Mutational analysis of a minibinder against a DUF4817 domain-containing protein

The target is a DUF4817 domain-containing protein from Trichonephila clavipes.

Target sequence: MAEYTNADKADMILAYGATDCNGRAAQRLYAERHPIRRTPAHTMFARLHQQLCETGSFRRQHVIEIGRHVPN

Starting binder sequence: SSELIKEVEELIKEIEELIKELRGSGDEKDEKTIIGAVNLVKTIKRLLKKIKDDDDEDEEEDEDVLRTLIQLLNHAKSVLESVRDRKS

This is the structural model for those sequences.
């Protein structure tokens, strides 16, 4: 959906871990910690955590391969 | 490669020392921050073990993973250092 930096993703994973891996609680905590940022859907936190666990990557580390993205 | 693995391991050590120093000395908000870092380190340790146990078919892919882990660990370290600096 929205493109997030690896720093943004790190903050999401930190919030997810801080709330006992509860996506809705992580969403609220993330929004409290980072009120200016776009808050992702609550399902993104678990999805991102699972991607990290399975692949060690946040996909799109190689956004350069896609070549079309302008910062949103 | 073995240099990136060493860097990941060093960062984990530094973060674990920070966690040890900060645990029990903060308010509820700081404890949540520490718990988040603990859980991130657990995930990264599992990934690192996976990389070390598998014969690497694609060393470049492992390096991309390791660089991502280093970014996450540096970020978590910075967050914990902010907690520590507030308490000093």
């Amino acid at each position: 959906m929205a493109e997030y930096t690896n720093a943004d993703k790190a903050d999401m994973i930190l919030a997810y871990g801080a709330t006992d891996c509860n996506g809705r609680a992580a969403q609220r905590l993330y929004a409290e910690r980072h009120p200016i940022r776009r808050t992702p859907a609550h399902t993104m936190f678990a999805r991102l955590h699972q991607q990290l666990c399975e692949t060690g990557s946040f996909r799109r580390q190689h956004v350069i391969e896609i070549g079309r993205h302008v910062p949103n | 490669s073995s240099e990136l693995i060493k860097e990941v391991e060093e960062l984990i050590k530094e973060i674990e020392e920070l966690i040890k120093e900060l645990r029990g000395s903060g308010d509820e908000k700081d404890e949540k921050t520490i718990i988040g870092a603990v859980n991130l380190v657990k995930t990264i340790k599992r990934l690192l073990k996976k990389i070390k146990d598998d014969d690497d078919e694609d060393e470049e892919e492992d390096e991309d993973v390791l660089r991502t882990l280093i970014q996450l660990l540096n970020h978590a370290k910075s967050v914990l250092e902010s907690v520590r600096d507030r308490k000093s």

However plausible, the structures and binding effects described here are computed, not measured.

Step 1 introduces V65A into the starting design, which serves as the template until a mutation improves on it. Predicted binding holds steady. Val65, in binder helix 3, rests against target Gly56, and alanine keeps that contact, so the valine's extra methyl groups appear to add little. The template retains Val65.

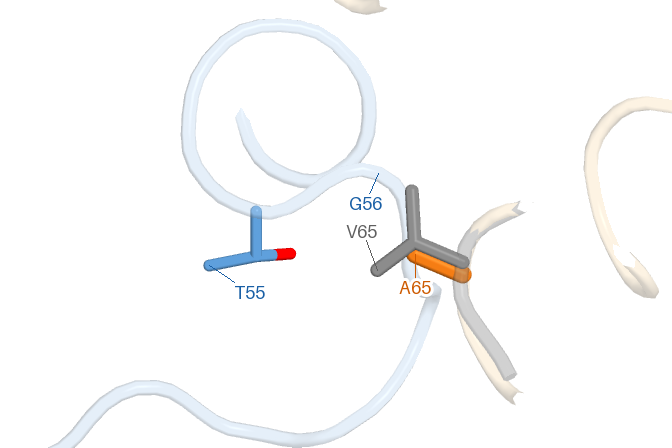
V65A beside target Thr55 and Gly56, with the old side chain in gray, the new one in orange and target residues in blue. In every panel, a dashed line is a polar contact in that particular model; some don't hold up in repeat predictions, and the text doesn't count them.

Step 2 tests K50G+L72A. According to the prediction, this variant binds far worse than the template, and it is discarded. Binder Leu72, in helix 3, sits against a nonpolar patch formed by target Ala10, Leu52 and Phe58, whereas alanine only grazes Ala10. In helix 2, glycine gives up the faint contact of Lys50 with target Cys53. Uncovering the patch is a plausible cause, but glycine can also destabilize a helix, and the two effects are not separated.

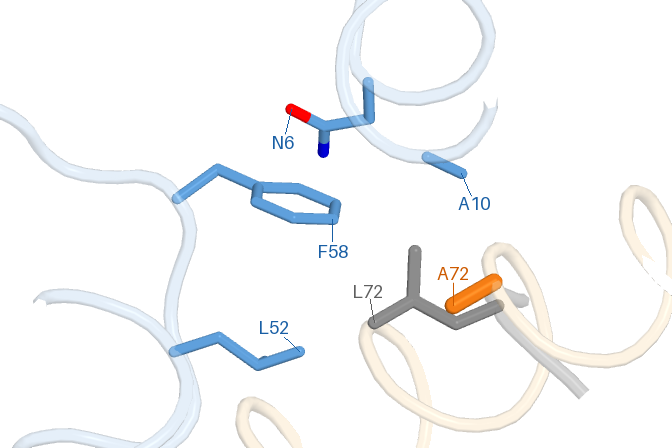
L72A with target Asn6, Ala10, Leu52 and Phe58.

In step 3, G36H likely makes the design a much looser binder than the template. Gly36, in binder helix 2, lightly touches target Leu14, Gly17 and Ala18. With histidine there, the binder cannot be placed reliably on the target. The helix probably passes too close to this surface to admit a ring, and glycine stays.

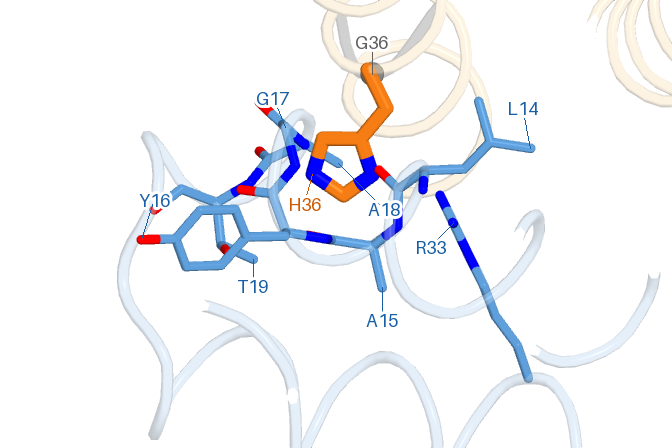
G36H overlaid on the template's pose, with target Leu14 through Thr19 and Arg33.

For S2E+E21Q, in step 4, the computed verdict is unchanged binding. Both positions lie in binder helix 1 and make no lasting contact with the target before or after mutation, which may be why their charges matter little. Neither mutation is kept.

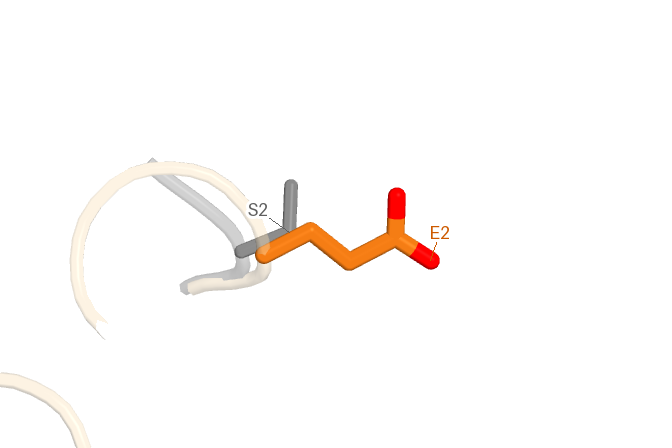
S2E, with no target residue near enough to be drawn.

The H75W variant of step 5 is predicted to bind far worse than the template. His75, in binder helix 3, lies against target Ala10 and Asp11 and forms a hydrogen bond with the latter. The tryptophan variant has no well-defined binding arrangement. Its larger ring presumably cannot fit the same space while presenting a donor to the aspartate. His75 is retained.

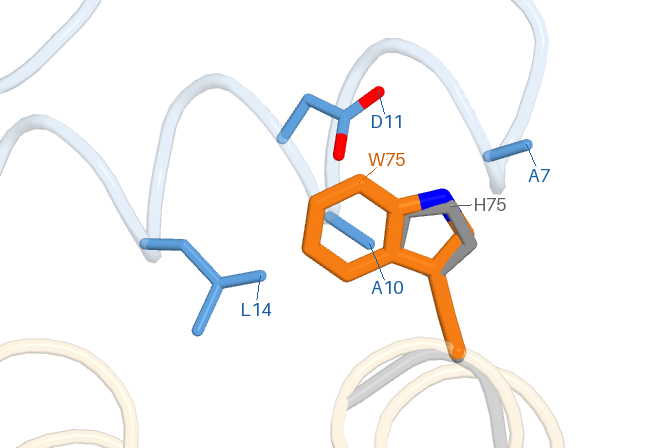
H75W overlaid on the template's pose, with target Ala7, Ala10, Asp11 and Leu14.

In step 6, L72K is expected to loosen binding greatly, and it is rejected. Where binder Leu72 covers target Ala10, Leu52 and Phe58, the lysine variant yields no trustworthy model of the complex. Burying a charged amine among nonpolar side chains is costly, which is the likely explanation. This single mutation shows that position 72 is sensitive in its own right.

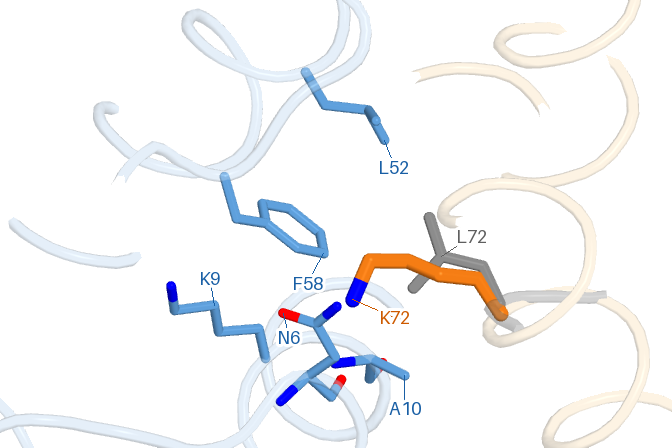
L72K overlaid on the template's pose, with target Asn6, Lys9, Ala10, Leu52 and Phe58.

Step 7 makes V65N, and modelled binding stays about level. Binder Asn65 preserves the contact with target Gly56 and adds a hydrogen bond to the backbone of target Thr55. That bond may only repay the cost of taking the amide away from water. Valine, alanine and asparagine thus serve about equally here, and the template is unchanged.

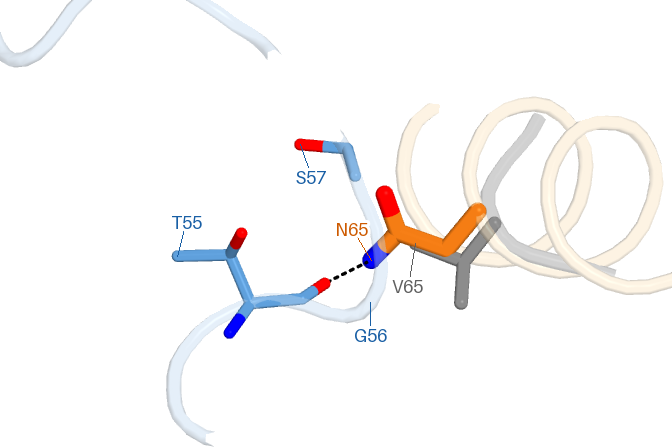
V65N with target Thr55, Gly56 and Ser57.

Step 8 combines L40M+L72N, which by prediction binds worse than the template and is set aside. In binder helix 2, Met40 reaches target Ile13 as well as Leu14, which the leucine already contacts, and binder Val65 gains a contact with target Thr55. Binder Asn72, however, only brushes target Ala10 and Ile13 and no longer covers Leu52 or Phe58. The decline fits a need for a sizable hydrophobic residue at position 72, although the methionine's own effect is unknown.

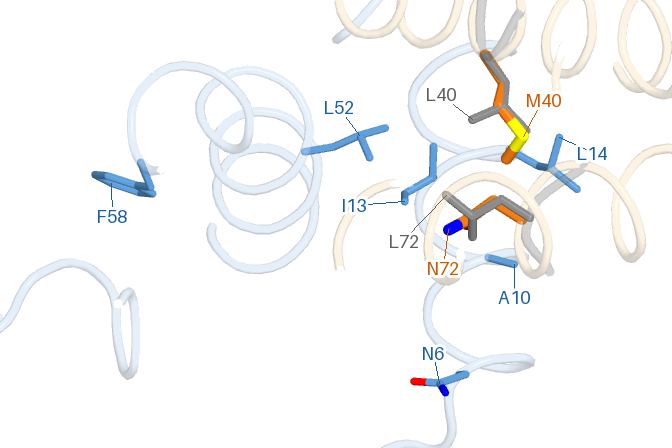
L40M+L72N with target Asn6, Ala10, Ile13, Leu14, Leu52 and Phe58.

In step 9, K50W likely gives a looser binder than the template. Binder Lys50 has only a marginal contact with target Cys53, and tryptophan trades it for an equally marginal one with target Gly56. These contacts do not explain the loss. Lysine remains.

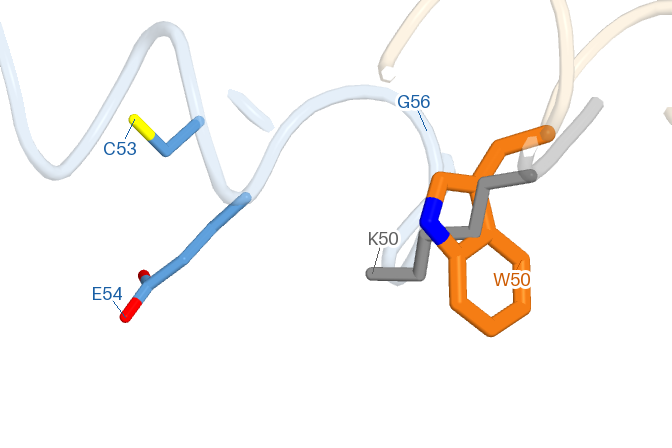
K50W with target Cys53, Glu54 and Gly56.

With T33A+H75W, in step 10, predicted binding worsens sharply, and the pair is dropped. The mutations replace two hydrogen-bonding binder residues, Thr33 in helix 2 and His75, whose target partners are Arg33 and Asp11, respectively. No dependable bound structure emerges. Because H75W alone has a similar outcome, the result says little about Thr33.

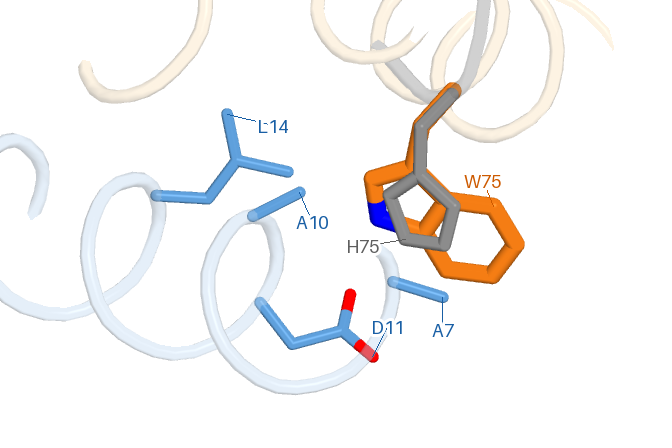
H75W from the double variant, overlaid on the template's pose, with target Ala7, Ala10, Asp11 and Leu14.

The A76G variant of step 11 is computed to bind about as well as the template. Ala76, in binder helix 3, just reaches target Leu14, and glycine does the same. The methyl group seems to contribute little to the interface, and the template keeps alanine.

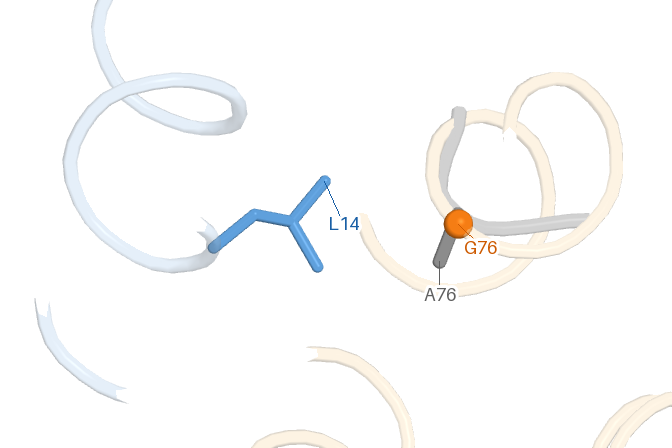
A76G with target Leu14.

In step 12, A37F+Q71N is expected to make a much looser binder, and it is not adopted. In binder helix 2, Phe37 turns a glancing contact with target Leu14 into a full one, while binder Lys32 comes to rest on target Ala18. In helix 3, shortening Gln71 to asparagine removes its hydrogen bond to target Asn6. Either that loss or crowding by the new ring could be responsible. Added contacts evidently do not guarantee a better design.

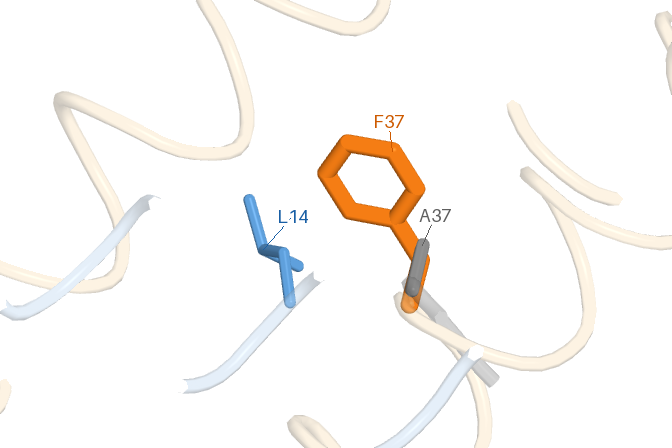
A37F with target Leu14.

Step 13 introduces L47Y, and predicted binding improves. Leu47, in binder helix 2, contacts target Leu52, Cys53 and Gly56. Tyrosine instead lies over Thr55 and Gly56, where a target helix gives way to a loop, and forms a hydrogen bond with the Thr55 backbone. Binder Thr68 and Leu69 also gain contacts with target Ser57 and Gly56, respectively. Helix ends expose unpaired backbone groups, so a side chain offering both a flat surface and a polar tip plausibly suits this site. The variant becomes the template.

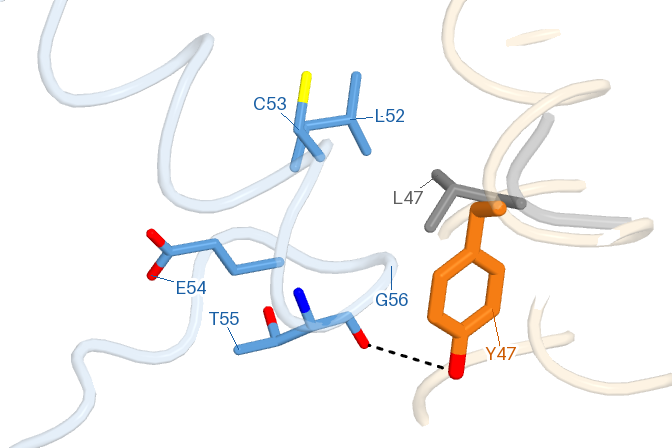
L47Y with target Leu52 through Gly56.

Step 14 adds T68N, and the prediction has this variant binding better than the Tyr47 template. In binder helix 3, Asn68 keeps the threonine's contact with target Ser57 and forms a hydrogen bond with the backbone of target Gly56. Elsewhere, binder Lys50 gains a hydrogen bond to the backbone of target Cys53, while binder Gln71 loses its bond to target Asn6. The amide's longer reach may let it engage the loop more effectively than the threonine hydroxyl. T68N is carried forward with L47Y.

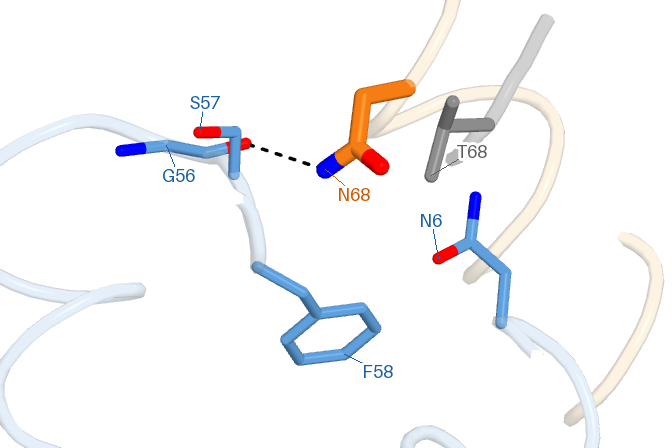
T68N with target Asn6, Gly56, Ser57 and Phe58.

In step 15, Y47N+D64Q likely leaves the binder neither tighter nor looser. Binder Asn47 exchanges the tyrosine's contacts for a hydrogen bond to the backbone of target Leu52, and position 64, in helix 3, has no persistent target contact with either side chain. Binder Leu69 loses its contact with target Gly56, while binder Lys29 gains a salt bridge to target Glu32. The new polar contacts may offset the lost packing, though neither mutation is tested alone. The template keeps Tyr47 and Asp64.

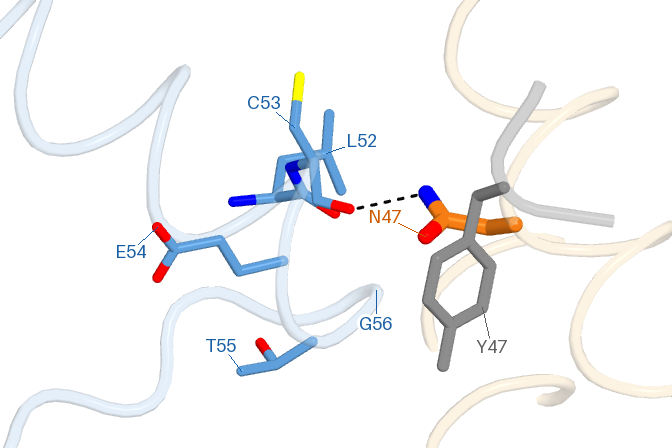
Y47N with target Leu52 through Gly56.

For I35K+N39L, in step 16, the computed verdict is improved binding, and both mutations enter the template. In binder helix 2, Ile35 only skims target Gly17 and Ala18, whereas lysine lies along them and forms a salt bridge with target Asp20. Binder Leu39 gives up the asparagine's hydrogen bond to the target Gly17 backbone, but nestles among target Tyr16, Gly17, Cys21 and His49. Binder Leu40, Thr43 and Tyr47 gain packing against target Ile13, His49 and Glu54, respectively. Hydrogen bonds from binder Thr33, Tyr47 and Lys50 to target Arg33, Thr55 and Cys53 are lost. Broader packing and the charge pair appear to outweigh these losses, but the gain cannot be assigned to either mutation.

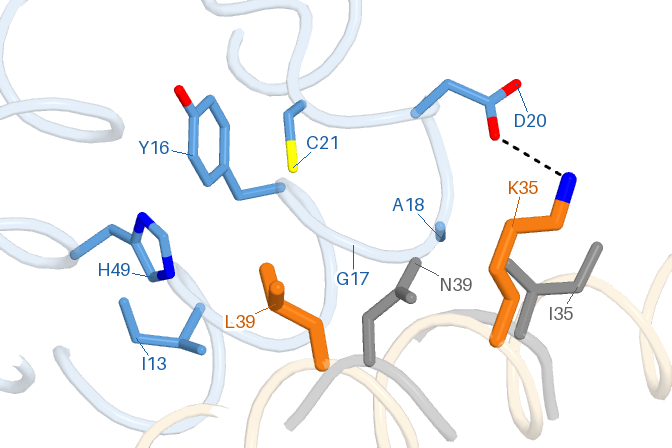
I35K+N39L with target Ile13, Tyr16, Gly17, Ala18, Asp20, Cys21 and His49.

The best design overall carries I35K+N39L+L47Y+T68N. It is predicted to bind far better than the starting design, and its interface is modelled with confidence.

Final binder sequence: SSELIKEVEELIKEIEELIKELRGSGDEKDEKTIKGAVLLVKTIKRYLKKIKDDDDEDEEEDEDVLRNLIQLLNHAKSVLESVRDRKS

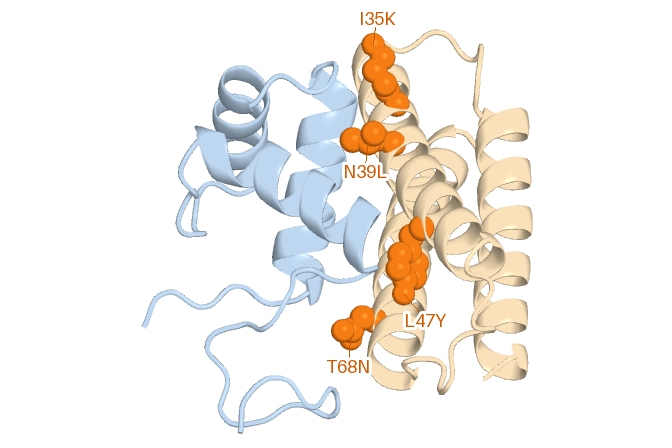
The final complex, with the target in pale blue, the binder in pale orange and the side chains that differ from the start as orange spheres.

The predictions favor a binder that meets this target with helices 2 and 3. Helix 3 needs a hydrophobic residue such as Leu72 on target Ala10, Leu52 and Phe58, and does best with His75 hydrogen-bonded to target Asp11. On helix 2, the favored arrangement has a small Gly36 close to the target surface, together with a positive Lys35 beside target Asp20 and a nonpolar Leu39 against target Tyr16 and Cys21. Binder Leu40 covers target Ile13 and Leu14, and binder Thr43, which is never mutated, forms a hydrogen bond with target His49.

Near the target's Gly56 loop, the predictions prefer tyrosine to leucine at binder position 47 and asparagine to threonine at position 68. Their exact partners shift: in the final model, Tyr47 lies on target Glu54 through Gly56 without its earlier hydrogen bond, and Asn68 bonds to target Asn6. Binder positions 2, 21, 65 and 76 tolerate the mutations tried but gain nothing from them. The changes to avoid are small, polar or charged residues at position 72, histidine at 36, tryptophan at 50 or 75, and the combination A37F+Q71N.